Scientist: A tryptophan lies among the helical residues of this site on gp16, a Mu-like prophage protein from Vibrionaceae, and its partner is a 93-residue minibinder.

The target sequence is: MQQRTRLIQLIHVGKRELQLDDDTYRALLKRETGSDSCKAMGVEELNKVLSAMERQGFKRKKSNNPKQPKKRLSPKTQGKPDVTSKIRALWITMSKEGIIRDGSETALDAYVRRMTKSHDRKGVDHVGWCDDEQALLIIEALKLWVKRTRN

The starting binder is: GPPPGPLSPEELDFLIAQILRLVLRFYKKFGARLSPSQRREIRRQLRKILKDAGVEEYFPSDDALDDFIDELFEAAAKGRDSVLDAIEDVFSQ

A model of the two together, with the target as the first chain:
Amino acid sequence: MQQRTRLIQLIHVGKRELQLDDDTYRALLKRETGSDSCKAMGVEELNKVLSAMERQGFKRKKSNNPKQPKKRLSPKTQGKPDVTSKIRALWITMSKEGIIRDGSETALDAYVRRMTKSHDRKGVDHVGWCDDEQALLIIEALKLWVKRTRN
Amino acid sequence: GPPPGPLSPEELDFLIAQILRLVLRFYKKFGARLSPSQRREIRRQLRKILKDAGVEEYFPSDDALDDFIDELFEAAAKGRDSVLDAIEDVFSQ
Repeated sequence: MQQRTRLIQLIHVGKRELQLDDDTYRALLKRETGSDSCKAMGVEELNKVLSAMERQGFKRKKSNNPKQPKKRLSPKTQGKPDVTSKIRALWITMSKEGIIRDGSETALDAYVRRMTKSHDRKGVDHVGWCDDEQALLIIEALKLWVKRTRN
Repeated sequence: GPPPGPLSPEELDFLIAQILRLVLRFYKKFGARLSPSQRREIRRQLRKILKDAGVEEYFPSDDALDDFIDELFEAAAKGRDSVLDAIEDVFSQ
């Protein structure tokens, strides 16, 4: 049970570090988990809240210079290429062909955020955080962009 | 500021991709003929895609959506490229 208590403590630290008022904090909890209180959450929900805080700029203070372990990229890079790798390869190819002026990862993430945002959901901040359907949609959209430009 | 206008080319590409993948998924799973419940579901998903893109006004009724779906399913029998052409035709104006 130490795991649950530790995650709750980290969320309190995140609330403080991000300077969230109570209304904003409860809205974040409700958006991520459907509950406005941590005591109704299991470990899976608590991790979702903590990840949301990290996306908004919360940095874990593990040490004065924390070595972040690779952000769980092993499953995506083991064995066969994932769909995210296909997006990156296509983006680089489009940049080399002059279709895209800025081939950086930052520009790709901005494109992904813009395309995946809608009225009732926030955009995905990083291409690696796309779910499979989002990633496949982005691939199709980039292919259409290439087709439009070559015509 | 610049005048409000239709979708940017990139936004249009993404919208076309969403519609294309929706239609091909339903066609592959259910074939050319949808049951009434399957038709309601694809209409629901299509309306959400169109609303999120801000173009729902161009499909003002269930009949308009049904006609669009029918055109796309007829095109799906001819292949992916035919579906793509039909979608692009609707938004090329």

How do they meet?

Colleague: Every structure and outcome here is computed, not measured. Binder helix 1 lies against the target helix carrying that tryptophan, W145, with further contacts from binder helices 2 and 4. Each round makes substitutions in the parent, the best binder so far.

Scientist: What does L84I do in helix 4?

Colleague: It is predicted to leave binding about the same. Leucine and isoleucine both rest against target L144, so either hydrophobic shape seems acceptable. The parent keeps L84.

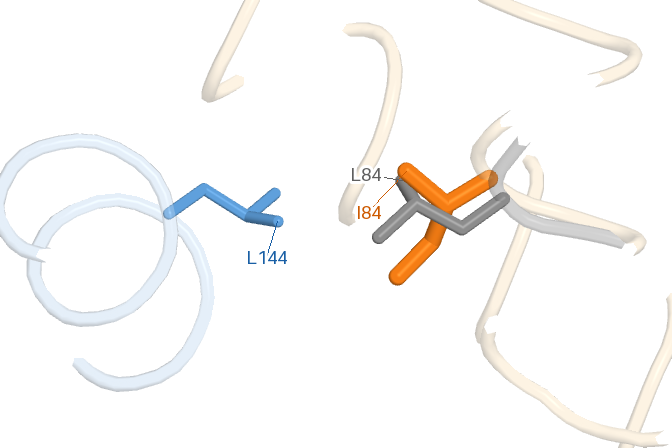
L84I beside target L144, with the old side chain gray, the new one orange and target residues blue. Throughout, dashed lines are the polar contacts of just the one model drawn; only those that persist from model to model count as bonds in the text.

Scientist: And D13P+E88R?

Colleague: Predicted binding falls sharply, and the pair is dropped. Binder D13, in helix 1, touches target A141 and L144 and forms a salt bridge with R148, while E88 in helix 4 only grazes the target. The variant has no reliable pose. Proline may disrupt the helix as well as removing the charge, but the substitutions aren't separated.

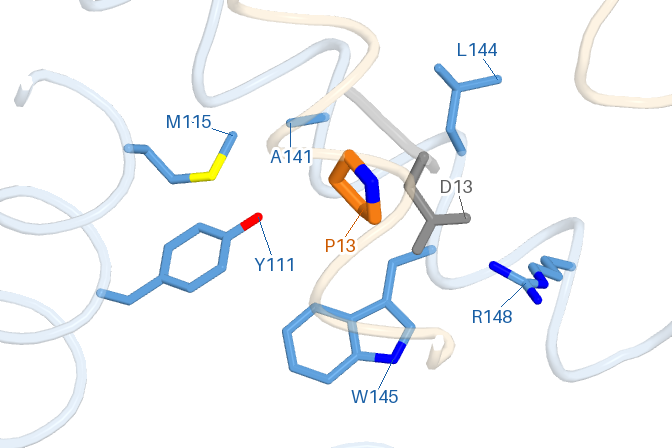
D13P with target A141, L144, W145 and R148.

Scientist: What about K28L, in helix 1?

Colleague: It is predicted to boost binding and becomes the parent. The lysine has no lasting partner, whereas leucine meets target Q56 and makes a backbone hydrogen bond to target R31. The binder shifts, bringing its A76 and R80 to the target's R55 and Q56 region, and binder R25 loses its salt bridge with target E133. The benefit may come from that repositioning.

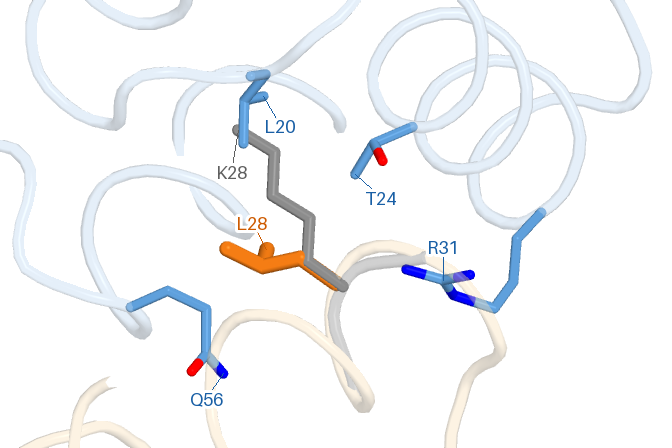
K28L with target L20, T24, R31 and Q56.

Scientist: How does E10P+G79S fare?

Colleague: The pair is predicted to diminish binding greatly, so the parent stands. Binder E10, early in helix 1, lies against target Y111 and W145 and pairs with R148. Proline retains only W145, and the pose moves. In a binder loop, serine loses glycine's faint touch on target R55 and Q56. This round cannot apportion the cost.

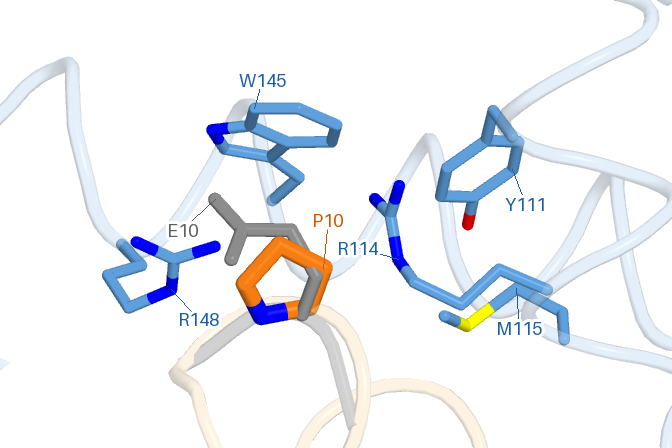
E10P with target Y111, W145 and R148.

Scientist: What happens with E10K+Q18F?

Colleague: Expected binding drops steeply, and neither is kept. Both sit in helix 1, where Q18 normally touches target L137. Lysine might repel target R148, and phenylalanine might crowd its neighbours, but no dependable pose emerges to support either idea.

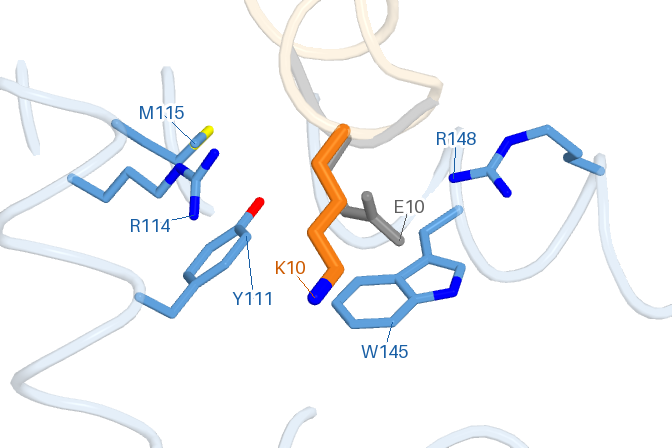
E10K with target Y111, R114, W145 and R148.

Scientist: And L28Q?

Colleague: It is predicted to diminish binding severely, so leucine stays. The contacts with target R31, R55 and Q56 disappear as the binder moves. Binder R25 regains target E133, and binder F59 and P60 reach target Q9 and H12, apparently without compensating. Since lysine and glutamine both trail leucine, a nonpolar side chain seems preferable here.

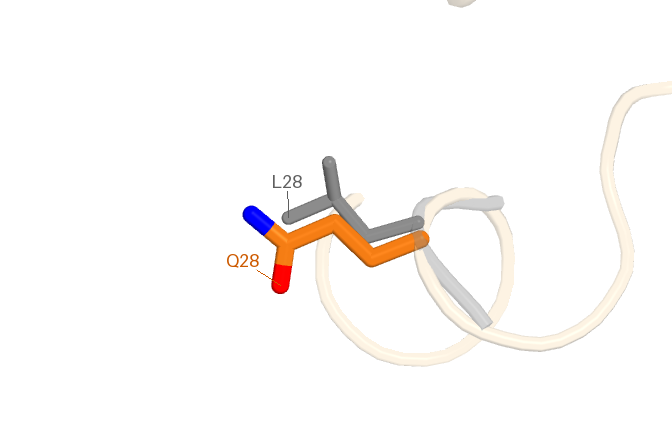
L28Q, with no target residue near enough to draw.

Scientist: What does A77R do in helix 3?

Colleague: Predicted binding is essentially unchanged, and the parent keeps alanine. Either side chain only brushes target R55. The salt bridge from binder R25 to target E133 returns, with no evident benefit.

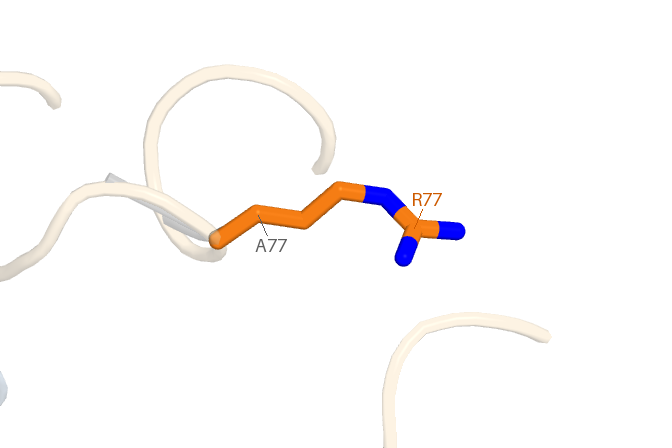
A77R, with no target residue within drawing range.

Scientist: How about E57A+D81E?

Colleague: Together they are predicted to boost binding, and both enter the parent. In helix 4, D81 has no steady partner, but E81 forms a salt bridge with target K147, plausibly because glutamate reaches farther. Binder R21 also gains contact with target E140, and binder R25 pairs with target E133. Loop position 57 has no stable target contact before or after, although its contribution cannot be excluded.

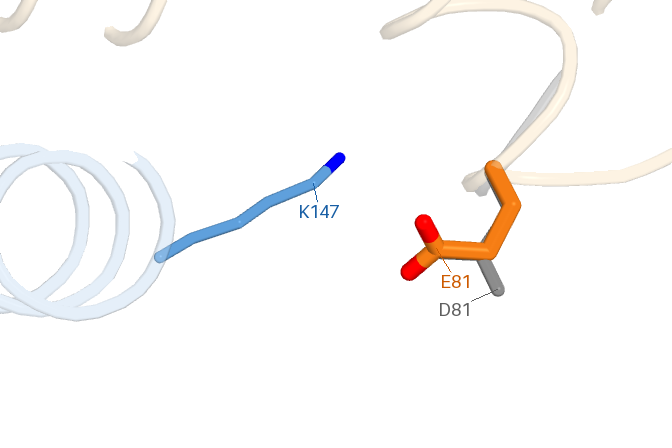
D81E with target K147.

Scientist: What comes of E10F?

Colleague: A large predicted loss of binding, so glutamate stays. In this parent, E10 nestles against target Y111, M115 and W145, without the earlier R148 salt bridge. An aromatic ring might seem suited to those neighbours, yet the variant cannot be placed reliably. It may be too bulky or lack the needed polarity.

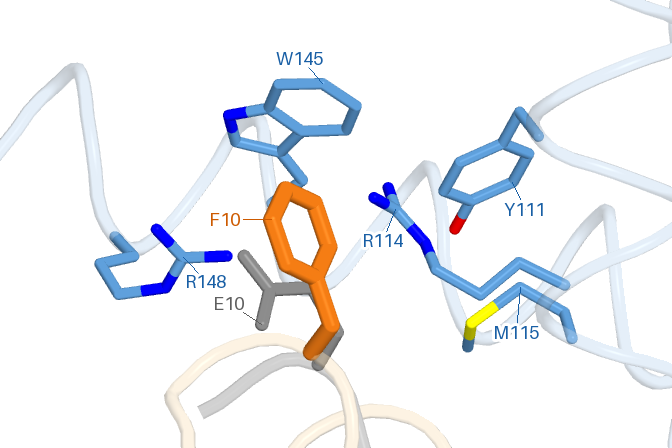
E10F with target Y111, M115 and W145.

Scientist: And R21V+A86F?

Colleague: This pair is predicted to diminish binding and is set aside. Binder R21, in helix 1, pairs with target E133 while lying along L136, L137 and E140. Valine keeps only the leucines. Binder E10 also loses target W145, and binder D13 and F14 lose target A141. Position 86, in helix 4, makes no lasting target contact either way.

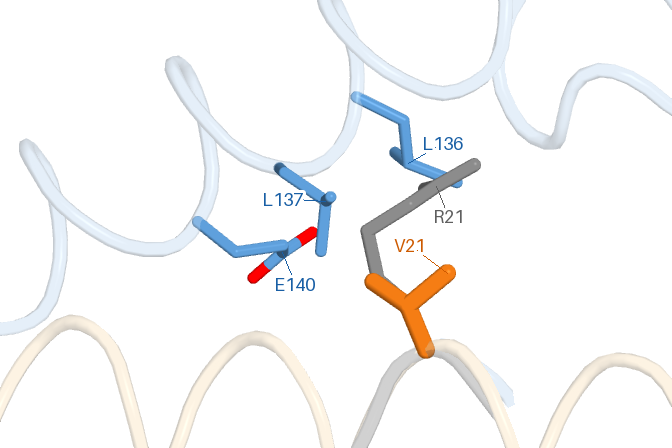
R21V with target L136, L137 and E140.

Scientist: What does E10P do alone?

Colleague: Modelled binding diminishes, and the parent is unchanged. Proline touches target W145 but gives up Y111 and M115, probably because its compact ring cannot span the patch.

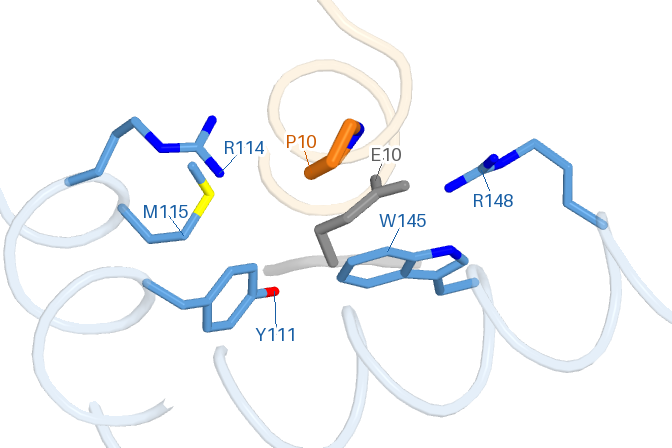
E10P with target Y111, M115 and W145.

Scientist: And R21V alone?

Colleague: It is predicted to diminish binding even without A86F, so arginine remains. Valine again holds target L136 and L137 but loses E133 and E140. Elsewhere, binder E10, F14 and R25 lose target W145, A141 and E133 respectively. Binder E10 gains a salt bridge with target R114, while binder R80 nears the like-charged target K143. Arginine apparently supplies both a long stem for packing and a charged tip, and valine replaces only some of the packing.

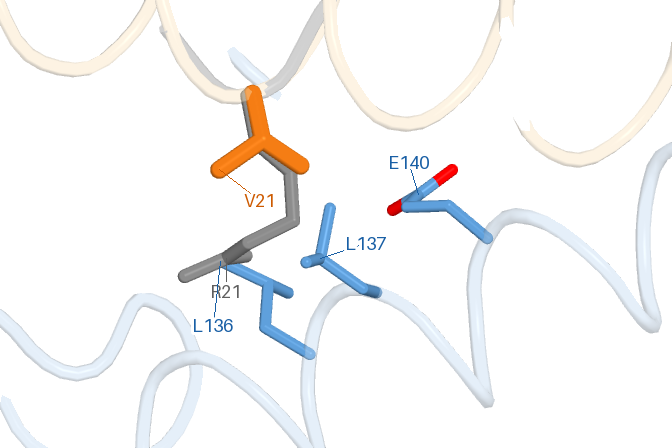
R21V beside target L136, L137 and E140.

Scientist: What about E10M?

Colleague: Predicted binding diminishes greatly, and methionine is not adopted. It still touches target Y111 and W145, losing only M115. That small change hardly explains the size of the drop, so glutamate's charge may matter along with its shape.

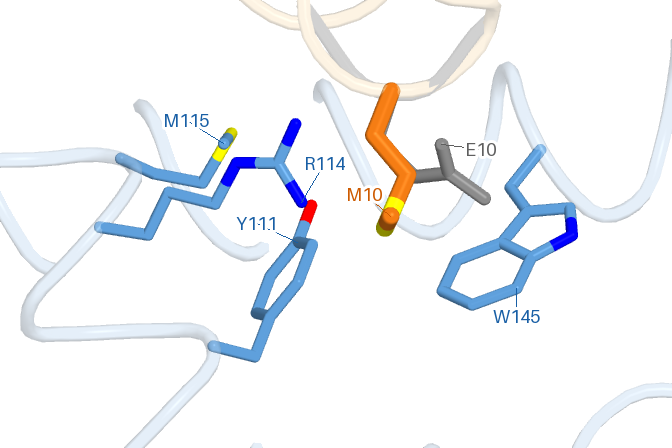
E10M with target Y111, R114, M115 and W145.

Scientist: How does F68A, in helix 3, turn out?

Colleague: It is predicted to diminish binding sharply, so phenylalanine is retained. Neither residue steadily touches the target, yet the pose changes and binder R21 loses target L136 and E140. The large ring may support the binder's own fold, holding helix 1 in position.

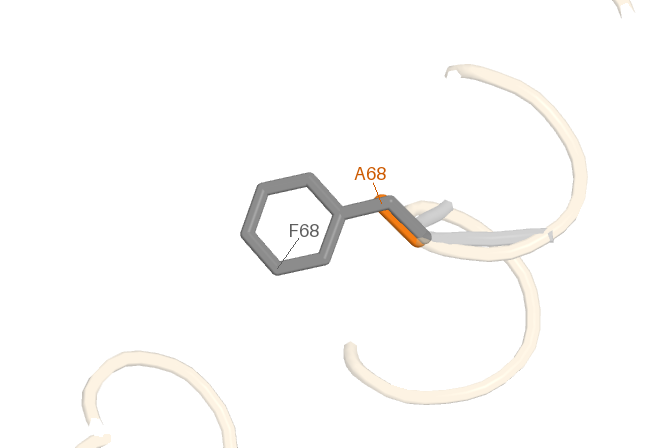
F68A, with no target residue close enough to show.

Scientist: What does E10P+G79S do on the current parent?

Colleague: Again predicted binding falls steeply, and the pair is discarded. Proline keeps only target W145, and binder R21 loses target E140. Position 79 has no steady target contact with either residue. Because E10P alone costs less, serine seems to add a penalty here, perhaps by restricting a loop that uses glycine's flexibility.

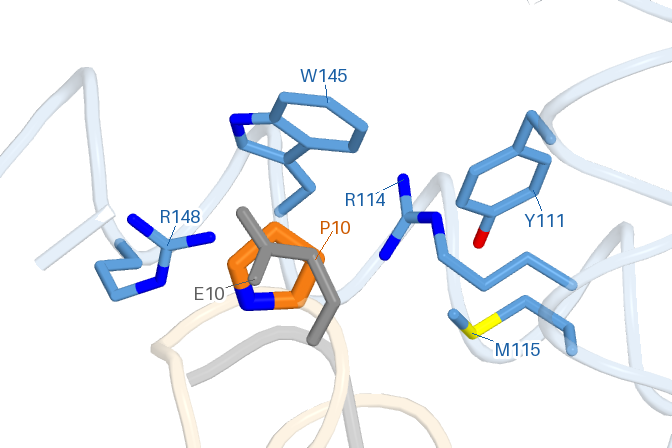
E10P among target Y111, M115, W145 and R148.

Scientist: And E10P+E88I?

Colleague: The combination is predicted to diminish binding, and neither is carried forward. Proline again loses target Y111 and M115, while isoleucine gives up a marginal touch on target L144 and K147. The result resembles E10P alone, with no sign of rescue.

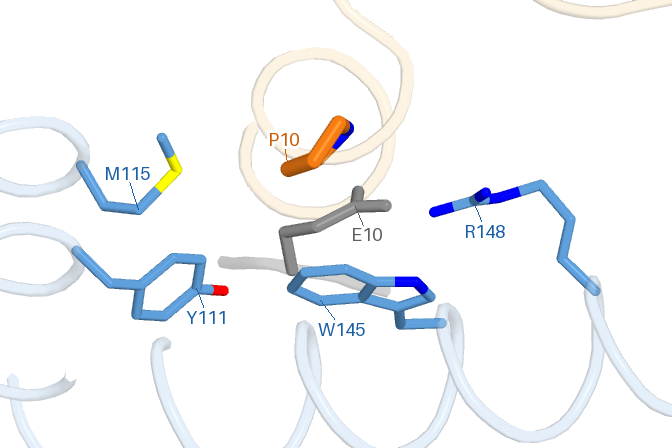
E10P near target Y111, M115, W145 and R148.

Scientist: Which design is best overall?

Colleague: The one carrying K28L+E57A+D81E, which is predicted to boost binding greatly over the start, with a confidently modelled interface.

Its sequence is: GPPPGPLSPEELDFLIAQILRLVLRFYLKFGARLSPSQRREIRRQLRKILKDAGVEAYFPSDDALDDFIDELFEAAAKGRESVLDAIEDVFSQ

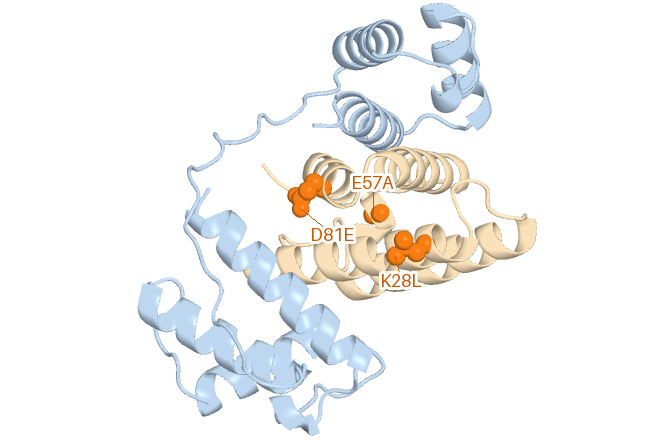
The whole final complex, with the target pale blue, the binder pale orange and the side chains of K28L+E57A+D81E as orange spheres.

Scientist: So what does this target want from a binder?

Colleague: The predictions favor nonpolar packing bordered by complementary charges. Binder F14, I16, A17 and L84 cover the target surface around M115, L137, I138, A141 and L144. Of these, only position 84 is varied, and isoleucine serves about as well. On the binder's acidic side, D13 meets target R148 and E81 meets target K147. On its basic side, R21 and R25 meet target E133, K48 meets target D120, and R80 meets target E140.

They also favor glutamate at binder position 10, against target Y111, M115 and W145, and they favor binder L28 and F68, although neither is among the final interface contacts. They argue against proline, phenylalanine or methionine at 10, valine at 21, lysine or glutamine at 28, and alanine at 68. Proline at 13, lysine at 10 and serine at 79 look unfavorable too, but that evidence comes only from paired substitutions.